Editing a nanobody against the ATP synthase epsilon chain

The target is the ATP synthase epsilon chain from Alphaproteobacteria.

Target sequence: MVEKIKLDLVSPDKVLLSEEFEMVTLPGGEGDYGVMFGHQPMITTLRPGIIETERSGESPLRFYVDGGFAEITNVDCSVLADDAILLSDIEKIEIEQRIKNAEENFNDLNNDIDIALNHTRIEVLKRILTEI

Starting nanobody, numbered sequentially rather than by an antibody scheme: QVQLVESGGGLVQAGGSLRLSCAASGFTVSSDVMYWYRQAPGKEREWVAAIGKNGGKTEYADSVKGRFTISRDNAKNTVYLQMNSLKPEDTAVYYCYVFIEGEYWGQGTQVTVSA

Every structure and outcome described here is a computed prediction, and none rests on a measurement.

The first variant makes the edit Phe99→Leu in the binder's CDR3 loop, and it ranks higher than the starting design. Like phenylalanine, leucine lies against target Glu96, Ile99 and Lys100 and forms a backbone hydrogen bond to Lys100. Elsewhere, binder Lys57 loses a hydrogen bond to the backbone of target Asn107, and binder Glu59 leaves target Ile115. The smaller side chain may fit this helix better, though the contacts do not explain the gain. This variant becomes the reference, the design on which edits are made and against which they are judged.

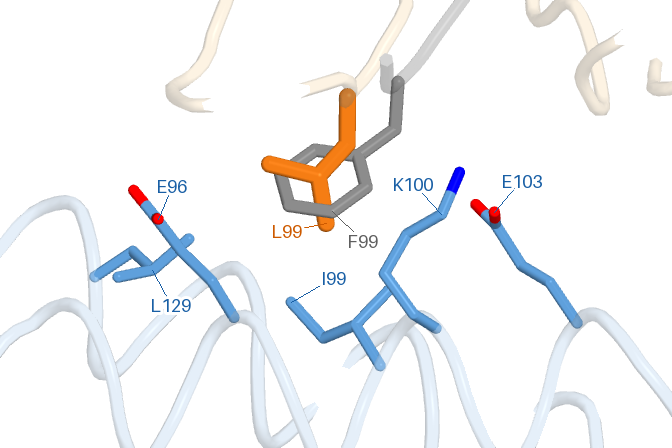
Phe99→Leu, with the old side chain in gray, the new one in orange, and target residues including Glu96, Ile99 and Lys100 in blue. Only one of the repeated predictions is pictured each time, with dashes for its possible hydrogen bonds; some don't hold up in repeat predictions, and the text doesn't count them.

Combining Tyr35→Gly in CDR1 with Ala50→Met in CDR2 makes predicted binding much weaker. In the reference, Tyr35 hydrogen-bonds to target Glu103 and rests against it, Ile122 and Lys126, while Ala50 touches target Phe106. The variant cannot be placed reliably on the target. Glycine may leave a cavity, or methionine may crowd the phenylalanine. Neither edit is kept.

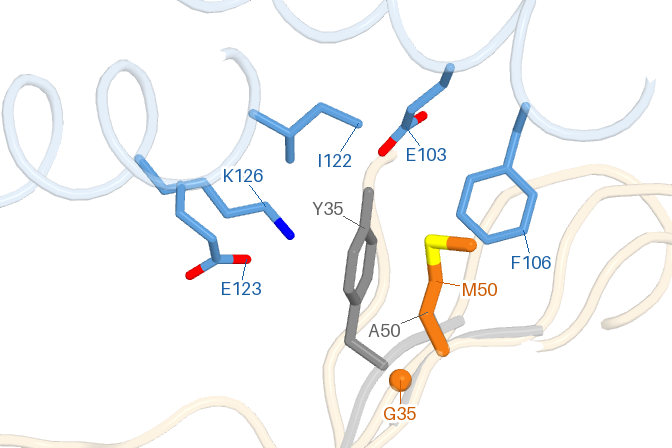
Tyr35→Gly and Ala50→Met, overlaid on the reference pose near target Glu103, Phe106, Ile122 and Lys126.

A variant with Lys57→Met in CDR2 and Leu99→Trp ranks far lower and is discarded. Lys57 had been touching target Phe106 and making hydrogen bonds to Asn107 and the backbone of Leu109. No dependable binding geometry emerges after the edits. Methionine lacks lysine's hydrogen-bonding tip, and tryptophan may be too large for the space leucine fills, so either could be responsible.

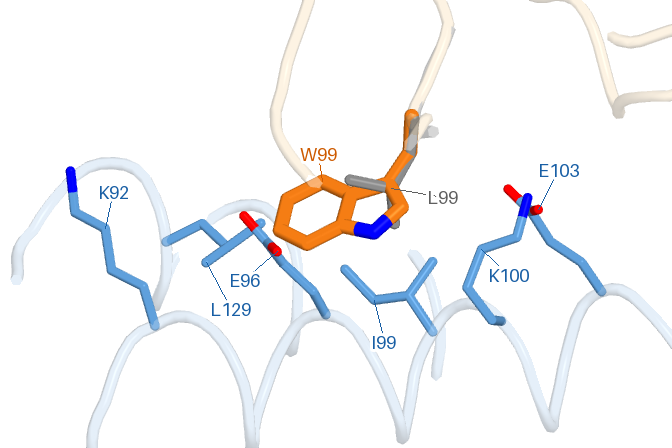
Leu99→Trp, overlaid on the reference pose near target Glu96, Ile99, Lys100 and Leu129.

Asp32→Glu in CDR1 and Glu59→Ile in CDR2 are together predicted to improve binding. Glu32 preserves the salt bridge to target Lys100, although it approaches the like charge of target Glu103. Position 59 moves from target Phe106 to Ile115 and His119, a patch that plausibly suits a nonpolar side chain. Binder Ala50 also loses touch with Phe106, and binder Lys53 comes close to target Lys100. Neither edit can be credited alone, and both enter the reference.

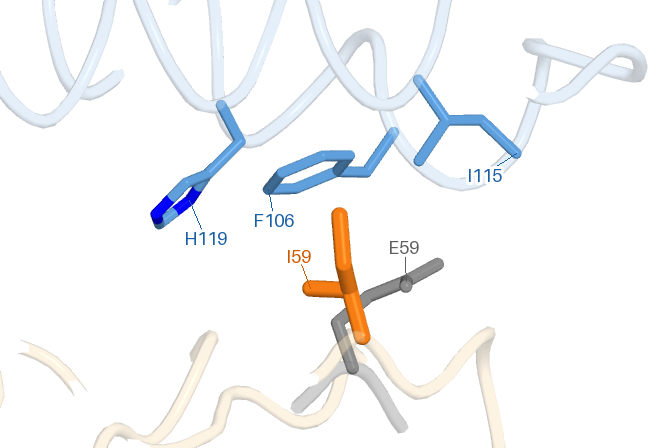
Glu59→Ile beside target Phe106, Ile115 and His119.

With Glu32→Asp and the CDR3 edit Gly102→Arg, the design is inferior by the score. Aspartate retains the bridge to target Lys100, and arginine, like the glycine before it, only grazes target Glu96. The close like-charge pairings at binder positions 32 and 53 disappear, while binder Lys57 and Ile59 gain packing against target Asn107 and Phe106, respectively. These apparently helpful changes leave the decline unexplained, and the reference stands.

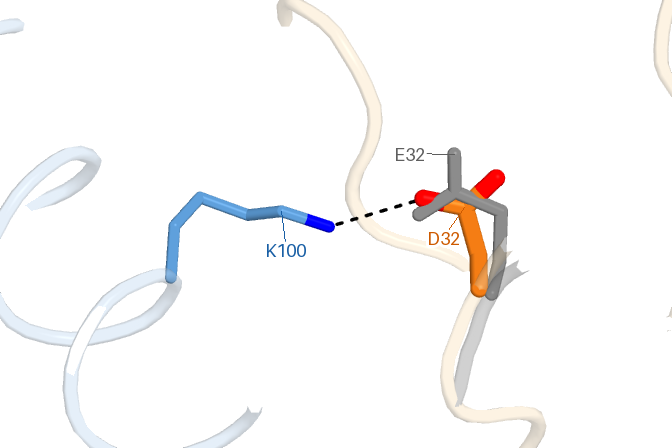
Glu32→Asp beside target Lys100.

Pairing Glu32→Asp with Ile59→Val lowers predicted affinity. The bridge to target Lys100 again survives. Valine touches target Phe106 and Ile115 but no longer reaches His119, and binder Lys57 adds contacts with target Asn107 and Asn110. Since this variant and the previous one share Asp32, the longer acid may be preferable, but neither isolates it. Glu32 and Ile59 stay.

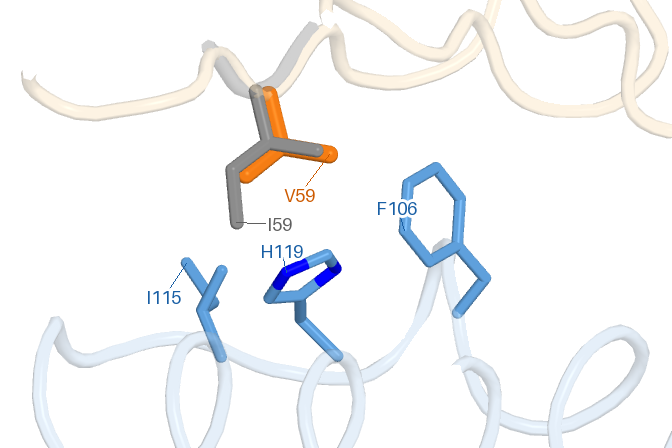
Ile59→Val beside target Phe106, Ile115 and His119.

The binder edits Gly56→Tyr in CDR2 and Leu99→Gly and Glu103→Phe in CDR3 are predicted to impair binding severely. In the reference, Gly56 lies at the fringe of the interface near target Asn107, and binder Glu103 leans on target Leu129. The variant's placement is uncertain. Removing the leucine side chain from the target helix is a plausible cause, although either new ring could also interfere. All three edits are dropped.

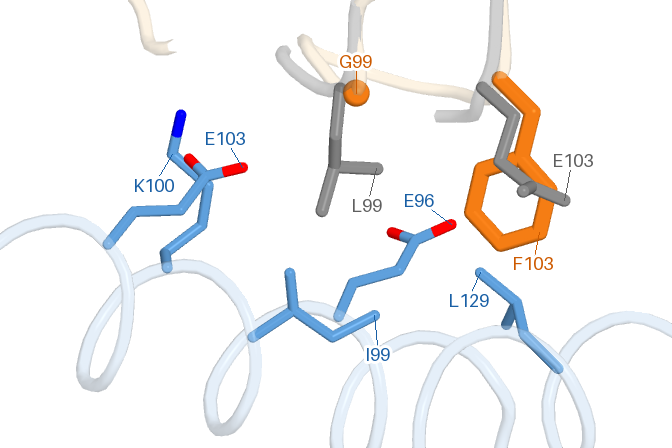
Binder Leu99→Gly and Glu103→Phe, overlaid on the reference pose near target Glu96, Ile99, Lys100 and Leu129.

On its own, Leu99→Ile ranks far lower. The new residue keeps the backbone hydrogen bond to target Lys100 and still touches target Glu96 and Ile99, but it no longer packs against Lys100. Leucine and isoleucine are isomers, which points to shape: branching next to the backbone probably fits this surface less well. Leucine is retained.

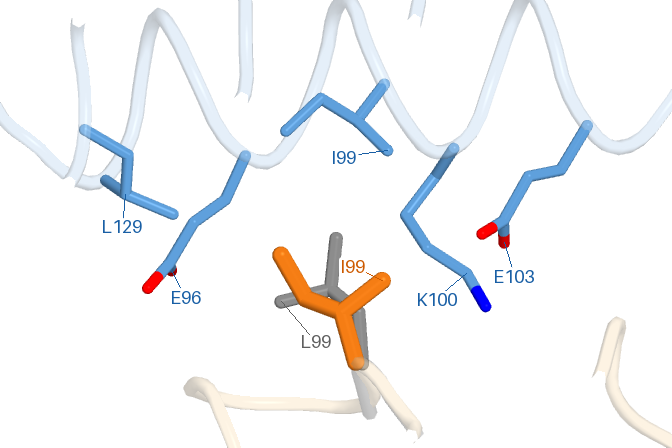
Binder Leu99→Ile beside target Glu96, Ile99 and Lys100.

Lys53→Asn in CDR2 leaves predicted affinity about the same. Lysine forms a salt bridge with target Glu104 but also sits near the positive charge of target Lys100. Asparagine gives up both and hydrogen-bonds to target Asn107. The gains and losses may simply cancel, and the reference keeps Lys53.

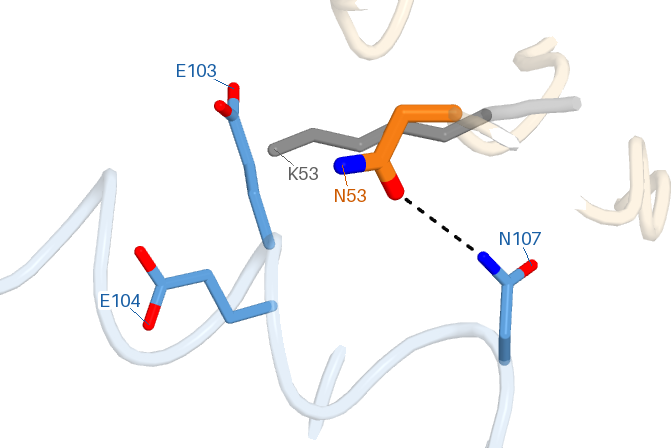
Lys53→Asn beside target Glu103, Glu104 and Asn107.

The single CDR1 edit Val33→His is far inferior by the score. Valine sits against target Glu103, whereas the histidine variant yields no trustworthy model of the complex. The larger, more polar ring may not be accommodated among its present neighbors. The reference is unchanged.

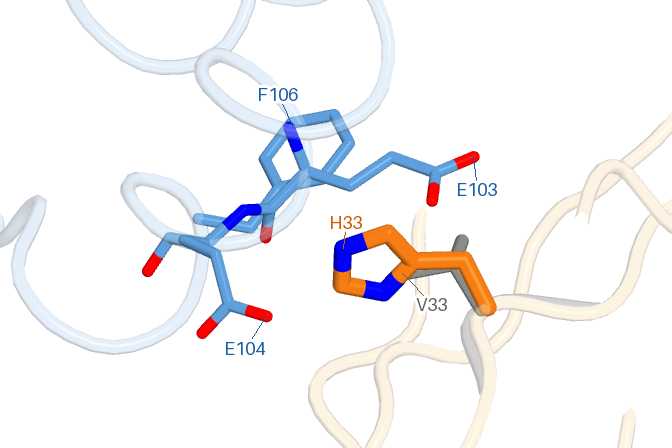
Val33→His, overlaid on the reference pose near target Glu103, Glu104 and Phe106.

When the binder receives Val33→His, Tyr35→Asp and Glu103→Gln together, predicted binding is stronger. His33 keeps valine's contact with target Glu103 and extends to Phe106. Asp35 exchanges tyrosine's packing and hydrogen bond for a salt bridge with target Lys126, despite lying near the negative charge of target Glu103. Binder Gln103 stays against target Leu129 and adds a hydrogen bond to Thr130. Elsewhere in the binder, Lys57 gains hydrogen bonds, Ile59 meets target Phe106, and Glu32 and Lys53 move clear of like charges, though Trp47 loses target Glu123.

The histidine that was harmful alone is thus acceptable in this company. Perhaps shrinking nearby position 35 makes room for its ring, but the separate contributions are unknown. All three edits pass into the reference.

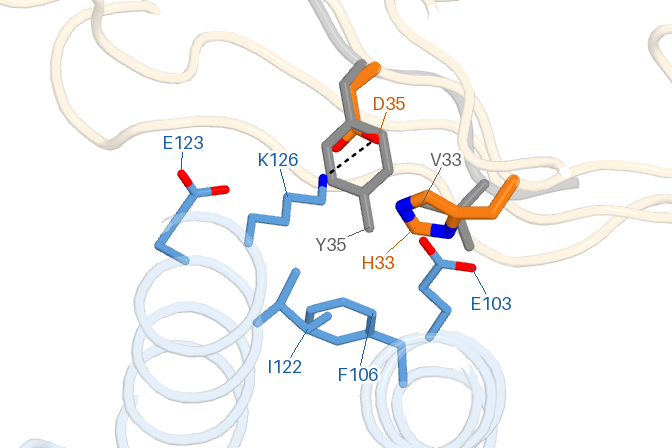
Tyr35→Asp and Val33→His beside target Glu103, Phe106 and Lys126.

Editing CDR3 with Leu99→Glu, Gly102→Tyr and Gln103→Phe gives much lower predicted affinity. The complex is too uncertain to interpret, but the reference suggests possible causes. Glutamate would put a charge beside target Glu96 and the nonpolar Ile99, tyrosine might disturb the backbone hydrogen bond that Gly102 now makes to target Glu96, and a phenylalanine side chain cannot hydrogen-bond to target Thr130. The variant is set aside.

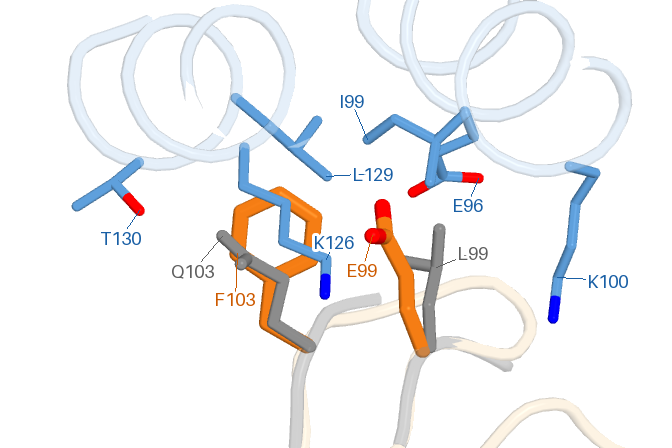
Leu99→Glu and Gln103→Phe, overlaid on the reference pose near target Glu96, Ile99, Leu129 and Thr130.

Ile59→Phe is predicted to impair binding. The ring maintains isoleucine's contact with target Phe106 and adds Ile115, yet binder Lys57 loses its hydrogen bonds to target Asn107 and the backbone of Phe106. The added bulk may shift CDR2, gaining packing at the expense of a neighbor's polar contacts. Ile59 remains in the reference.

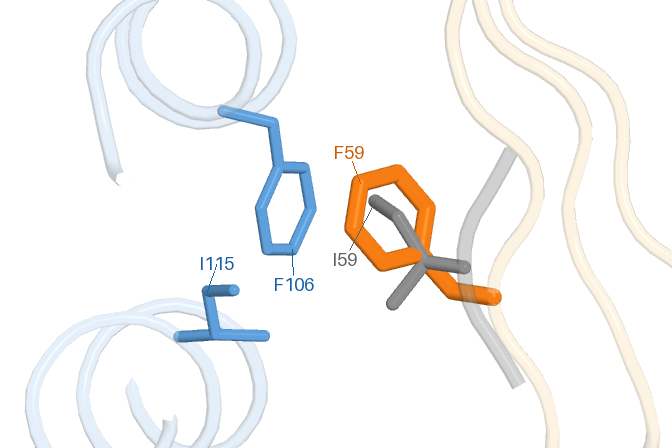
Ile59→Phe beside target Phe106 and Ile115.

A variant carrying His33→Asn, Leu99→Asn and Glu101→Asn ranks far lower and is not adopted. It has no well-defined position on the target. Glu101, in CDR3, only brushes target Glu96 in the reference, so the likelier causes are the other two edits, where a small polar amide would have to replace packing against target Phe106 and Ile99.

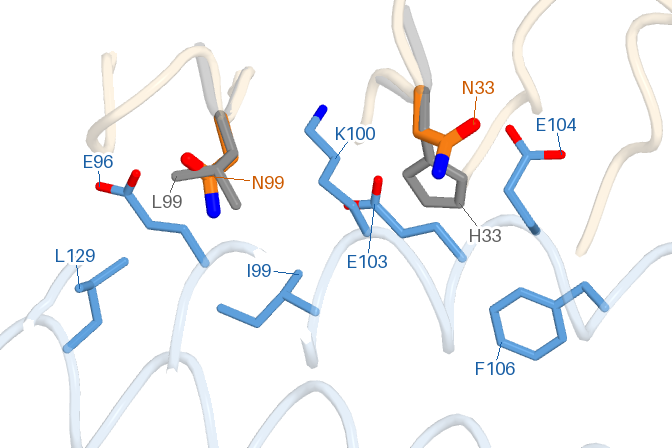
Leu99→Asn and His33→Asn, overlaid on the reference pose near target Ile99, Lys100, Glu103 and Phe106.

After Gly56→Ala, Lys57→Leu and the CDR3 edit Tyr97→Asn, predicted binding is much weaker. In the reference, Lys57 hydrogen-bonds to the target backbone at Phe106 and Leu109, where a helix gives way to a loop, and Tyr97 lies along target Lys126. Leucine's side chain cannot supply those bonds, and asparagine offers less surface than tyrosine. Without a reliable structure for the variant, these remain inferences. None of the edits is kept.

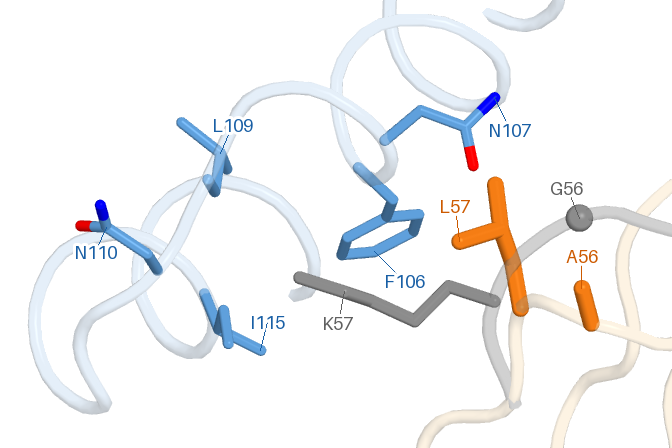
Lys57→Leu and Gly56→Ala, overlaid on the reference pose near target Phe106, Asn107 and Leu109.

Lys53→Arg ranks about level with the reference. Arginine preserves the salt bridge with target Glu104 and adds some packing against it, with no evident benefit. Either positive side chain appears to serve, and lysine stays.

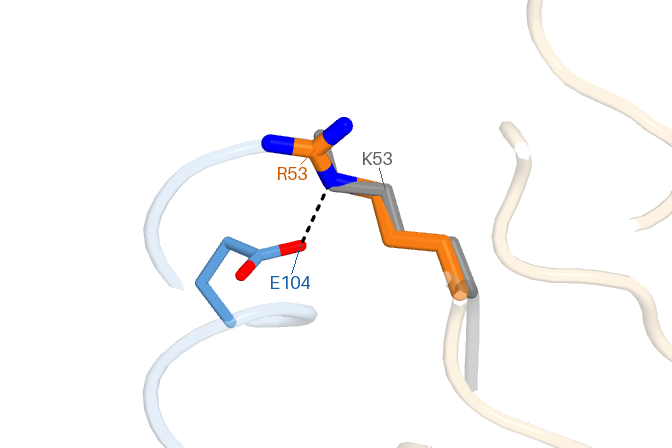
Lys53→Arg beside target Glu104.

The combination of Asp35→Glu, Gly56→Ala and Leu99→Phe is far inferior by the score. Glu35 still bridges to target Lys126, but its like-charged neighbor is now target Glu123, and Ala56 makes no lasting contact. Phe99 keeps leucine's contacts and also reaches target Leu129. However, binder Lys57 loses its hydrogen bonds to target Phe106 and Asn107, and binder Gly102 loses its bond to target Glu96. The larger side chains may displace both loops, and the reference holds.

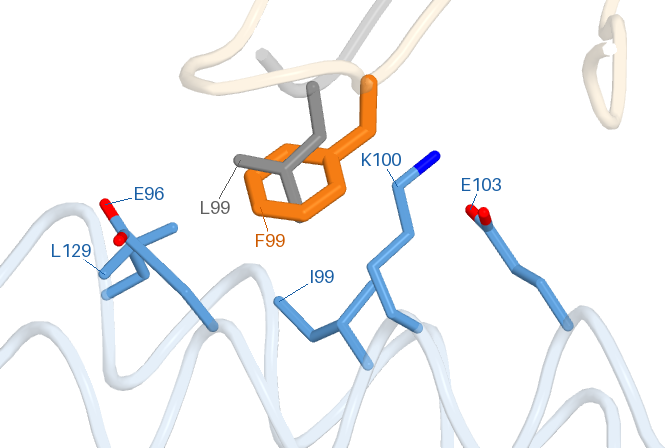
Leu99→Phe beside target Glu96, Ile99, Lys100 and Leu129.

With Tyr97→Phe, Leu99→Phe and Gly102→Asn, predicted affinity is much lower. No credible arrangement of the complex is found. The edits remove a hydroxyl from the ring next to target Lys126, restore a residue already disfavored at binder position 99, and replace the flexible glycine bonded to target Glu96. Any of these could contribute, and none is carried forward.

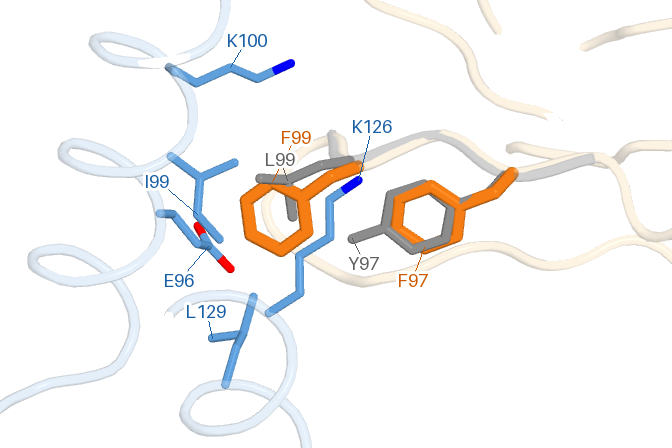
Leu99→Phe and Tyr97→Phe, overlaid on the reference pose near target Glu96, Ile99, Lys100 and Lys126.

The best design overall carries Asp32→Glu, Val33→His, Tyr35→Asp, Glu59→Ile, Phe99→Leu and Glu103→Gln. It ranks far higher than the starting nanobody, and its interface is predicted with moderate confidence.

Final sequence: QVQLVESGGGLVQAGGSLRLSCAASGFTVSSEHMDWYRQAPGKEREWVAAIGKNGGKTIYADSVKGRFTISRDNAKNTVYLQMNSLKPEDTAVYYCYVLIEGQYWGQGTQVTVSA

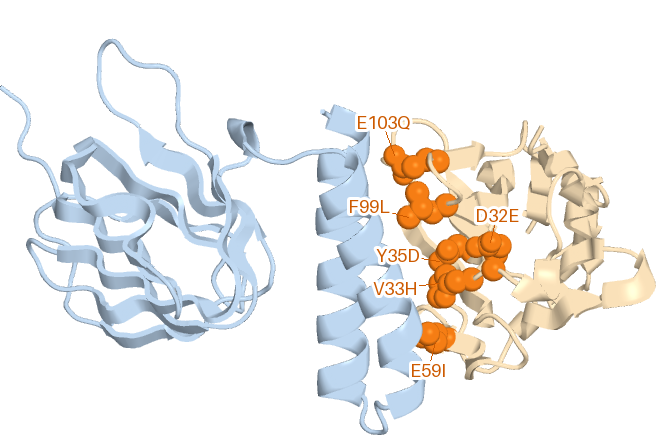
The whole final complex, with the target in pale blue, the binder in pale orange, and side chains that differ from the start as orange spheres.

Against this target, the predictions favor closely fitted packing surrounded by complementary polar groups. The clearest preference is for leucine at binder position 99, against target Glu96, Ile99 and Lys100. Phenylalanine is inferior there and isoleucine far inferior, and every combination that removes the leucine ranks far lower. Near target Phe106, the predictions favor a medium-sized aliphatic residue, isoleucine, at binder position 59, with Lys57 available to hydrogen-bond to the target backbone. Binder His33 also meets Phe106, but is favored only in combination with Asp35 and Gln103.

In the best model, acids at binder positions 32 and 35 pair with target Lys100 and Lys126, and the neutral Gln103 bonds to target Thr130. The binder's aromatic Tyr37, Trp47 and Tyr97 line the helix bearing target His119, Glu123 and Lys126, although none is tested alone. Binder position 53 is tolerant, accepting lysine, arginine or asparagine about equally. The predictions argue against reshaping Leu99, placing phenylalanine at position 59, or introducing His33 by itself. More tentatively, since the evidence comes only from combined edits, they also discourage making position 57 nonpolar or replacing the loop glycines at 56 and 102.